# Designing a minibinder against an Enterococcus DUF5082 protein

The target is a DUF5082 domain-containing protein from Enterococcus.

Target sequence: MWGGYQFDKAGNIISRSKGNAQLAQHEANKEIERLTTLRKKMIQVNGGLSSAQEIFIDAMQAKAITTGYKHIIQTEIDGLTKWLKKEIENAHELWQHTKADAQRWGQHLSETEKITALAEGNVTEFSTVHQPVNEYETILTMLRNIQAELDQLLAQIKATIDQQVATDSELANYFS

Starting binder: MKITIESIEKVEKKIEELLKSGKGKAMEAAKPPLNTSLEFLKELKKIVKKKSSSSSSSSIFSF

Modelled complex:
Amino acid sequence: MWGGYQFDKAGNIISRSKGNAQLAQHEANKEIERLTTLRKKMIQVNGGLSSAQEIFIDAMQAKAITTGYKHIIQTEIDGLTKWLKKEIENAHELWQHTKADAQRWGQHLSETEKITALAEGNVTEFSTVHQPVNEYETILTMLRNIQAELDQLLAQIKATIDQQVATDSELANYFS
Amino acid sequence: MKITIESIEKVEKKIEELLKSGKGKAMEAAKPPLNTSLEFLKELKKIVKKKSSSSSSSSIFSF
Repeated sequence: MWGGYQFDKAGNIISRSKGNAQLAQHEANKEIERLTTLRKKMIQVNGGLSSAQEIFIDAMQAKAITTGYKHIIQTEIDGLTKWLKKEIENAHELWQHTKADAQRWGQHLSETEKITALAEGNVTEFSTVHQPVNEYETILTMLRNIQAELDQLLAQIKATIDQQVATDSELANYFS
Repeated sequence: MKITIESIEKVEKKIEELLKSGKGKAMEAAKPPLNTSLEFLKELKKIVKKKSSSSSSSSIFSF
């Protein structure tokens, strides 16, 4: 199984592949079906669910969904991170090529005059490199913050499961 | 911290505002993970809302 993404000739992400995303979704759905069956069996045997049993099953369903989507989102963020790192490299290379092209304007201009001429056209290291790079890093930071929130949700769900198992030790039999 | 409908919707609104305000090729490339995050939050809300429709206003993730 290779990554979950397809790339165009420039290395851009075209679409999410069915690889890792499909596997994660399949495992989540399988676990949700198991938990649905378990819920029905527990109601049949016990005539209902205790509060701890209801919270446990709901938390296990939330865990399955969260685990599946976290993997998909992580895969998408990793692909975007690779793409943005390439765009940062391209910005630096563009600036170097632009300076090199200005050198060919002739040996009759000083380095200061060449830089000034580029700046009059709004072609500077700031406009070519630093401004777009700052925008790219801002996007990555926001995506990493979303990822951190997903991690916190999963930790809270796991803690809820553990609390119910501590209250009712027979719930541990359903971890297989 | 509690997982409630309100807390989930707060994160959804932040993502939706970002999607609405952003422009440029970097933002276009960021839309897949942002939309996947919205899809996740909507699926998680279904579990939380299922509990509340059974007559109680308490969240299943009130800790």

Every structure here, and every gain, loss or tie in binding, is computed rather than measured.

## Step 1

Binder Leu18 touches target Met142, Thr36 hydrogen-bonds to target Glu76, Phe40 nestles among target Ile65, Thr66, Tyr69, Leu150 and Leu153, and Ile60 meets target Asp58. Does Leu18Val+Thr36Val+Phe40Ala+Ile60Gln enhance affinity over the start?

No, predicted affinity is comparable, so the starting design stays. The hydrogen bond goes and Ala40 keeps only target Tyr69, but the binder shifts and makes contacts elsewhere that may compensate.

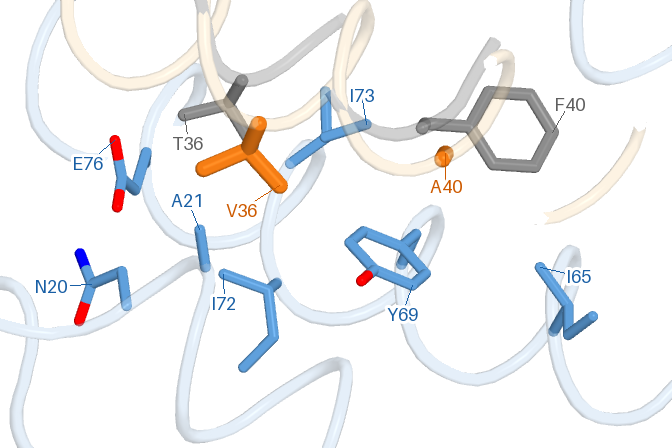
Thr36Val+Phe40Ala near target Tyr69 and Glu76, with old side chains gray, new ones orange and target residues blue. Only one of the repeated predictions is pictured each time, with dashes for its possible hydrogen bonds; the text follows the consensus of the predictions, so the two can differ.

## Step 2

Binder Met1 touches target Gln156, Ala30 grazes target Leu80, Pro33 meets target Glu76 and Leu143, and Ile47 lies against target Ile65. Would Met1Gln+Ala30Val+Pro33Asn+Ile47Gln make binding suffer?

Yes, predicted binding suffers badly. No reliable complex emerges, perhaps because polar amides suit these largely hydrophobic spots poorly.

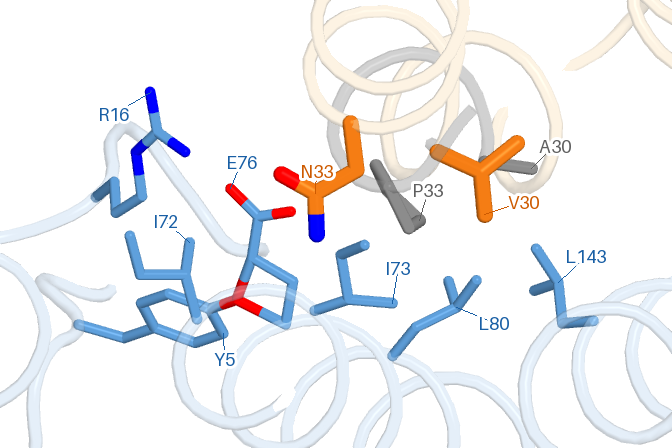
Pro33Asn+Ala30Val overlaid on the earlier pose, near target Glu76, Leu80 and Leu143.

## Step 3

The binder's terminal Phe63 brushes target Gln156 and Thr160. What is the call on Phe63Tyr: keep, cut or indifferent?

Indifferent; predicted binding is flat. Tyr63 touches target Ile55 and hydrogen-bonds to target Gln164, but pinning down a loose end may cost as much as it earns.

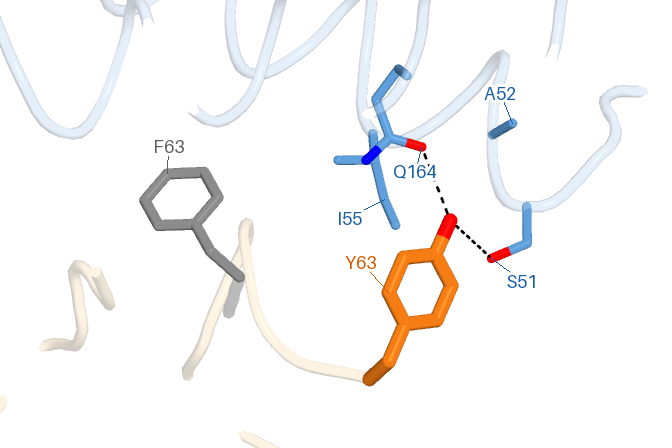
Phe63Tyr near target Ile55 and Gln164, with the old binder overlaid on the new pose.

## Step 4

Binder Met1 and Ile3 touch target Gln156, Ala29 meets target Trp83, and Glu43 meets target Tyr69. How does Met1Asp+Ile3Lys+Ala29Leu+Glu43Asp fare against the best design so far?

It fares far worse in the prediction, finding no convincing placement. One possible cause is the charge replacing Ile3, which also covers hydrophobic target Leu153.

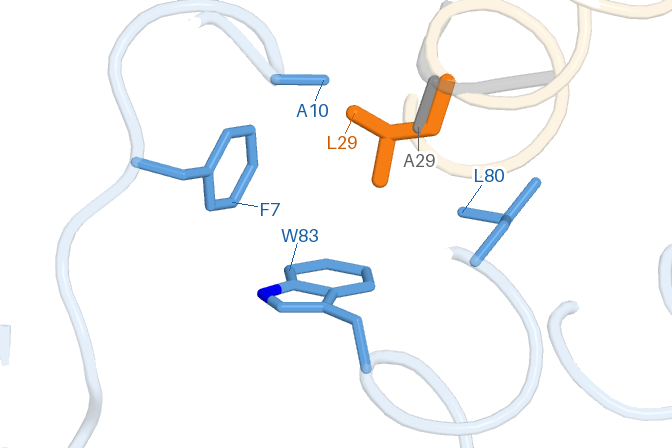
Ala29Leu near target Leu80 and Trp83.

## Step 5

On the binder's second helix, Glu39 hydrogen-bonds to target Tyr69. Does Glu39Asp enhance affinity?

No, computed affinity is comparable. The shorter Asp39 loses the bond but still leans on the ring, suggesting that the bond contributes little.

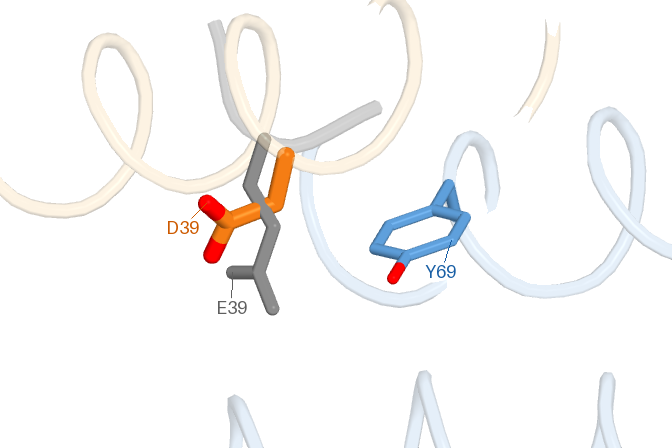
Glu39Asp beside target Tyr69.

## Step 6

Binder Met1 and Ile3 meet target Gln156, Lys25 rests on target Trp83 and forms a salt bridge with target Glu87, and Leu34 touches target Leu143. Would binding suffer with Met1Tyr+Ile3Ser+Lys25Trp+Leu34Ile?

Yes, modelled binding drops sharply. Lost packing or charge pairing could contribute, but there is no trustworthy structure to check.

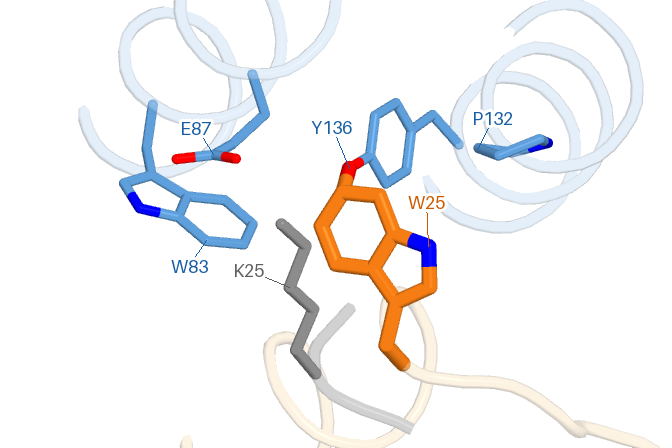
Lys25Trp near target Trp83 and Glu87.

## Step 7

Binder Met27 touches target Ile139, Glu39 and Glu43 flank target Tyr69, and Ile60 meets target Asp58. Is Met27Phe+Glu39Asp+Glu43Asp+Ile60Leu one to keep, cut or shrug at?

Shrug; predicted binding is flat. Asp43 takes over the hydrogen bond to target Tyr69, Leu60 preserves its contact and Phe27 only skims the surface, apparently an even trade.

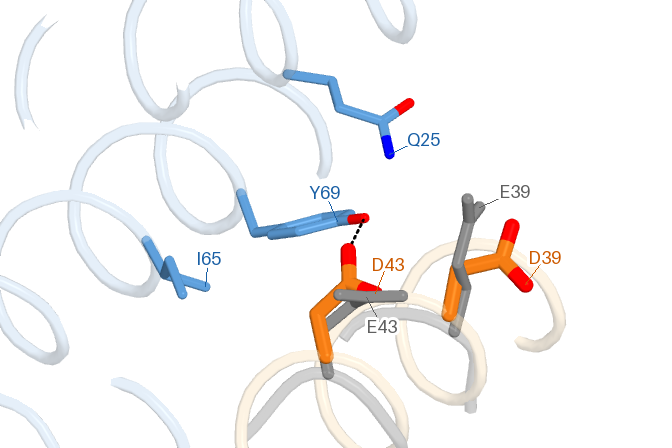
Glu43Asp+Glu39Asp near target Ile65 and Tyr69.

## Step 8

Binder Met1 touches target Gln156, loop residue Gly22 has no lasting partner, Pro32 grazes target Glu76, and Glu39 hydrogen-bonds to target Tyr69. How does Met1Asn+Gly22Glu+Pro32Ile+Glu39Asp fare?

It is predicted to fare better, and all four edits carry forward as the best design so far. Ile32 rests against target Tyr5, Arg16 and Glu76, Asp39 stays on target Tyr69, and Asn1 and Glu22 make little or no contact. Replacing proline may add packing and steady the second helix, although no variant isolates that edit.

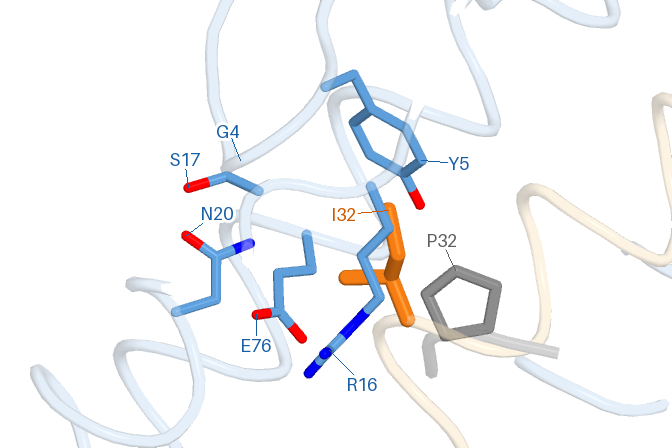
Pro32Ile near target Tyr5, Arg16 and Glu76.

## Step 9

Binder Ile3 covers target Leu153, Gln156 and Ile157, Ala29 meets target Trp83, Ser37 grazes target Ile73, and Leu44 touches target Ala62. Does Ile3Lys+Ala29Leu+Ser37Thr+Leu44Tyr enhance affinity?

No, predicted affinity is diminished. Leu29 and Tyr44 gain contacts, but Lys3 disengages, the binder shifts, and salt bridges to target Glu87 and Glu149 break. Those losses seem to outweigh the extra packing.

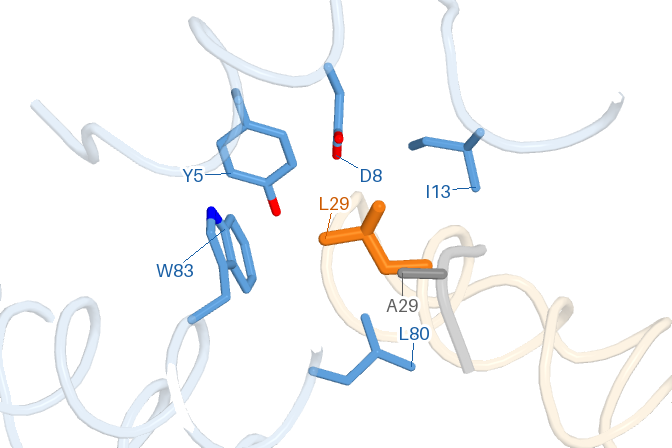
Ala29Leu near target Ile13, Leu80 and Trp83.

## Step 10

Binder Lys51, on the second helix, forms a salt bridge with target Glu54. Would Lys51Asn hurt binding?

No, binding is expected to hold steady, and lysine stays. Asn51 hydrogen-bonds to target Asp58, apparently exchanging one polar interaction for another of similar worth.

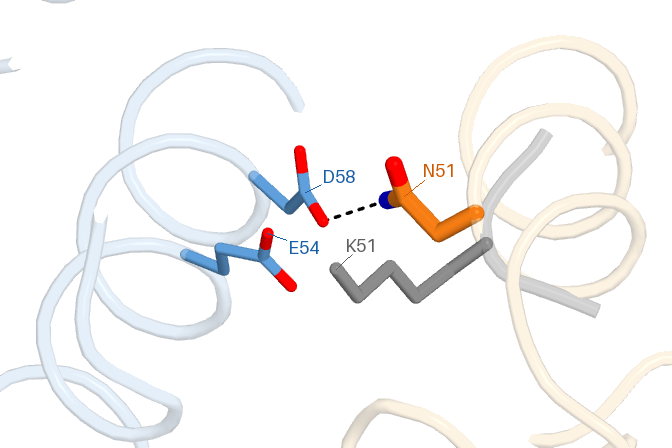
Lys51Asn near target Glu54 and Asp58.

## Step 11

Binder Asp39 leans on target Tyr69. What is the verdict on the reversal Asp39Glu: keep, cut or indifferent?

Indifferent; computed binding is flat. The hydrogen bond returns, perhaps offering little beyond what water already provides.

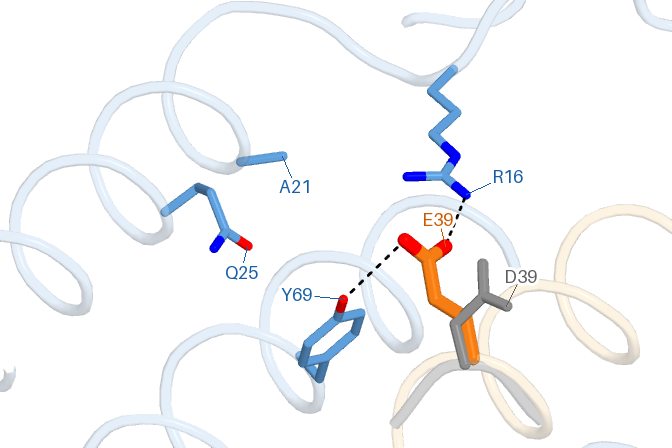
Asp39Glu near target Gln25 and Tyr69.

## Step 12

Binder Ile3 covers target Leu153, Val11 brushes target Glu149, Lys25 pairs with target Glu87, and Ser37 skims target Ile73 and Ile146. How does Ile3Val+Val11Ala+Lys25Glu+Ser37Asp fare?

It is predicted to fare far worse, with no dependable bound structure. Glu25 may repel target Glu87, and Asp37 would put a charge beside hydrophobic side chains.

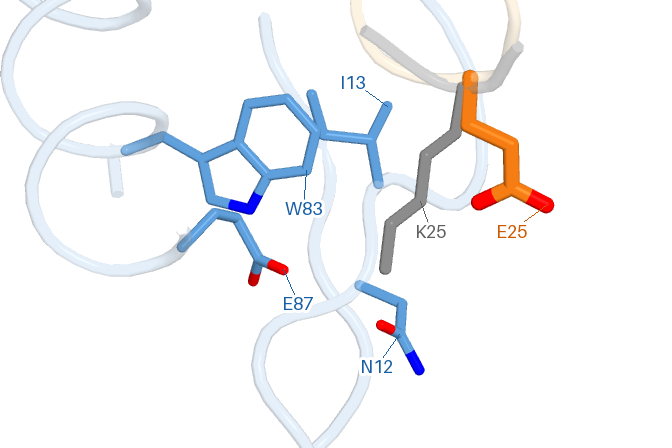
Lys25Glu overlaid on the earlier pose, near target Trp83 and Glu87.

## Step 13

Binder Asp39 presents an acidic side chain to target Tyr69. Does Asp39Leu enhance affinity?

No, modelled affinity is comparable. Leu39 touches the same ring, so charge seems unimportant here. Binder Lys25 also loses its salt bridge, which hints that this pairing is dispensable.

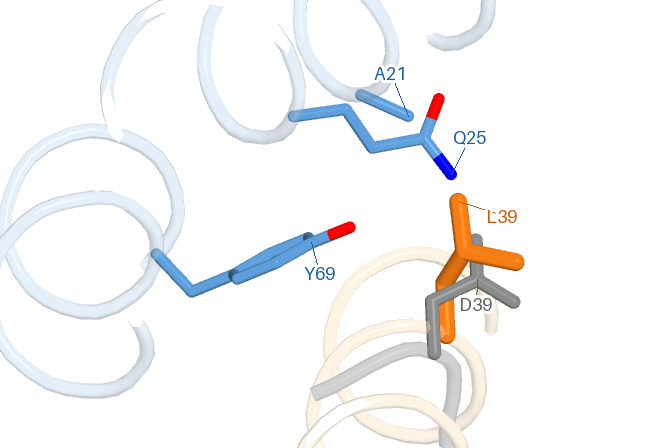
Asp39Leu near target Ala21, Gln25 and Tyr69.

## Step 14

Binder Ile3 touches target Ile157, Ile32 meets target Tyr5, Pro33 meets target Ile77, and Phe40 reaches target Tyr69 and Leu150. Would Ile3Trp+Ile32Phe+Pro33His+Phe40Arg make binding suffer?

Yes, predicted binding suffers greatly, and no credible complex forms. The larger side chains may crowd the interface, and burying arginine is usually costly.

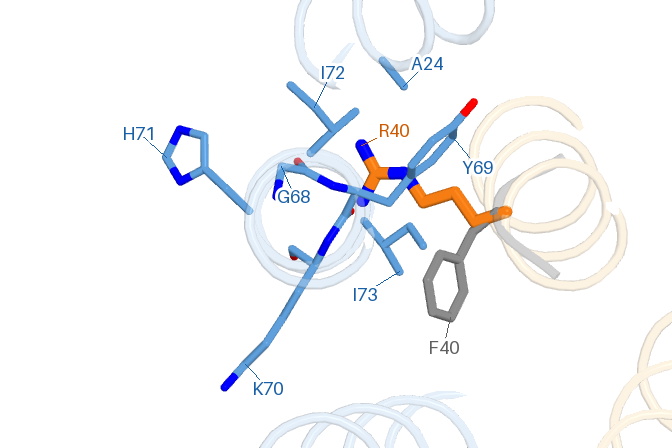
Phe40Arg overlaid on the earlier pose, near target Tyr69 and Ile73.

## Step 15

Binder Ile3, Ala26, Ile32 and Phe40 have contacts including target Gln156, Tyr136, Tyr5 and Leu150, respectively. Is Ile3Leu+Ala26Pro+Ile32Val+Phe40Ile a keep, a cut or a tie?

Cut; predicted binding worsens. Pro26 adds target Leu84, but Val32 retains only target Glu76 and Ile40 misses target Leu150 and Leu153. Hydrophobic replacements probably need suitable shape and reach too, and proline may disturb the helix.

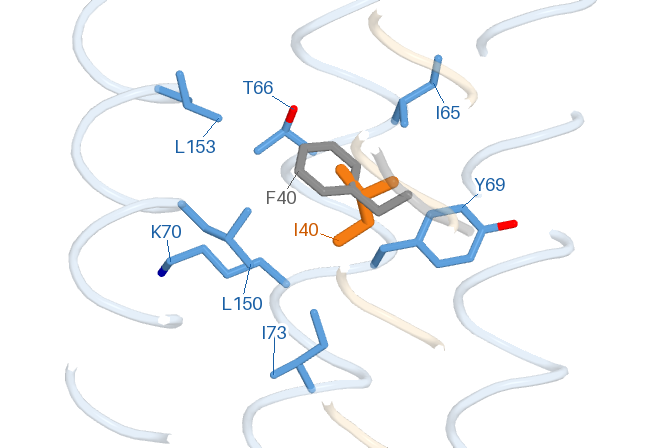
Phe40Ile near target Tyr69, Ile73 and Leu150.

## Step 16

Binder Lys31, on the second helix, has no lasting target contact. How does Lys31Gln fare?

It fares about equally in the prediction. Gln31 also stays clear of the target, which likely explains the tie.

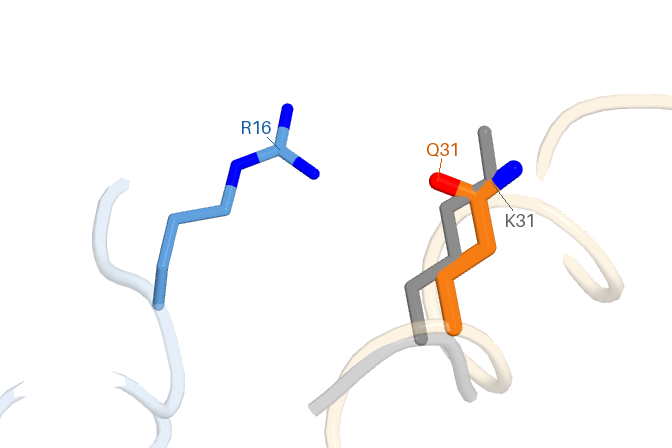
Lys31Gln with target Arg16.

## Step 17

Binder Ile3 covers target Leu153, which Leu41 also brushes, Lys14 pairs with target Glu149, and Ser37 skims target Ile73 and Ile146. Does Ile3Glu+Lys14Gly+Ser37Asp+Leu41Ile enhance affinity?

No, predicted affinity is greatly diminished, and the binder's placement becomes uncertain. Two new acids would face hydrophobic surfaces, while glycine cannot form the salt bridge and may loosen the first helix.

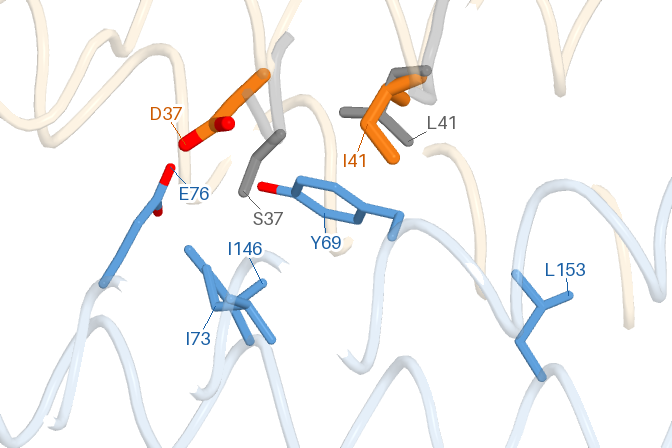
Ser37Asp+Leu41Ile near target Ile73, Ile146 and Leu153.

## Step 18

Binder Lys51 still forms its salt bridge with target Glu54. Would Lys51Phe make binding suffer?

No, predicted binding improves greatly, and the edit is kept. Phe51 lies against target Asp58, Ala59 and Ile161. The binder shifts, its first helix gaining contacts with target Ile146 and Leu153 while Phe40 gives up some. Since asparagine here merely ties with lysine, the benefit probably comes from the ring's packing rather than from removing a charge.

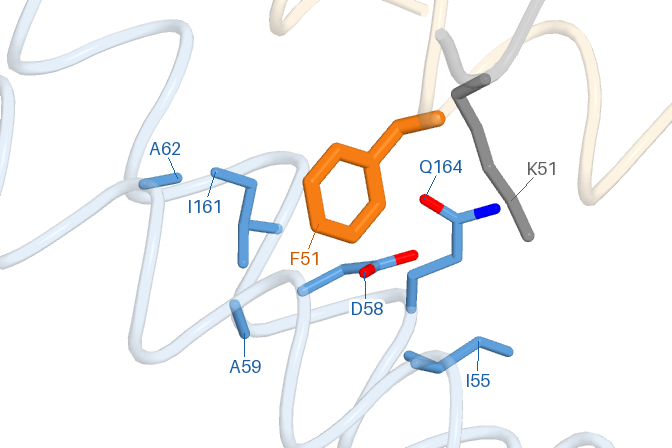
Lys51Phe near target Asp58, Ala59 and Ile161, with the old binder overlaid on the new pose.

## What the target wants from a binder

The best design overall carries Met1Asn+Gly22Glu+Pro32Ile+Glu39Asp+Lys51Phe and is predicted to bind far better than the start.

Final binder: NKITIESIEKVEKKIEELLKSEKGKAMEAAKIPLNTSLDFLKELKKIVKKFSSSSSSSSIFSF

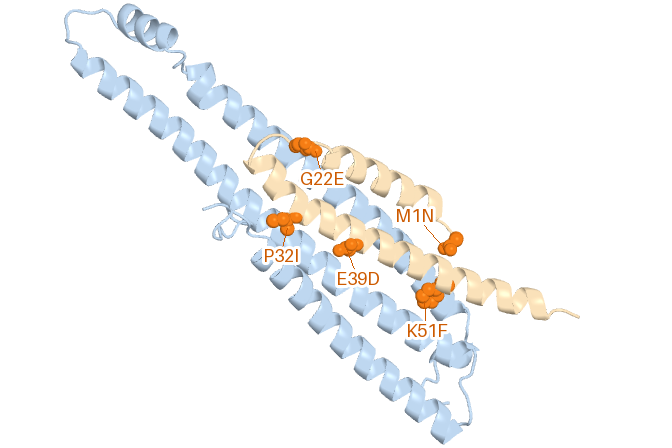
The final complex, with the target pale blue, the binder pale orange and side chains that differ from the start as orange spheres.

The predictions favor a long, mostly hydrophobic face laid along the target's helices. The binder's second helix supplies most of it, including small Ala26, Ala29 and Pro33 and larger Met27, Leu34, Phe40 and Leu44, supported by Val11, Ile15 and Leu18 on the first helix. An aromatic ring at binder position 51 is the clearest single gain. Isoleucine also looks favorable at binder positions 3 and 32: every variant that replaces either isoleucine does worse, though always alongside other edits.

Binder position 39 accepts glutamate, aspartate or leucine, and adding an isolated hydrogen bond brings no clear predicted benefit. Even Phe40 can shrink to alanine in one combination. The predictions disfavor combinations that put charge at binder positions 3, 37 or 40, or replace Pro33 with a larger polar residue, although the blame cannot be assigned to any one edit.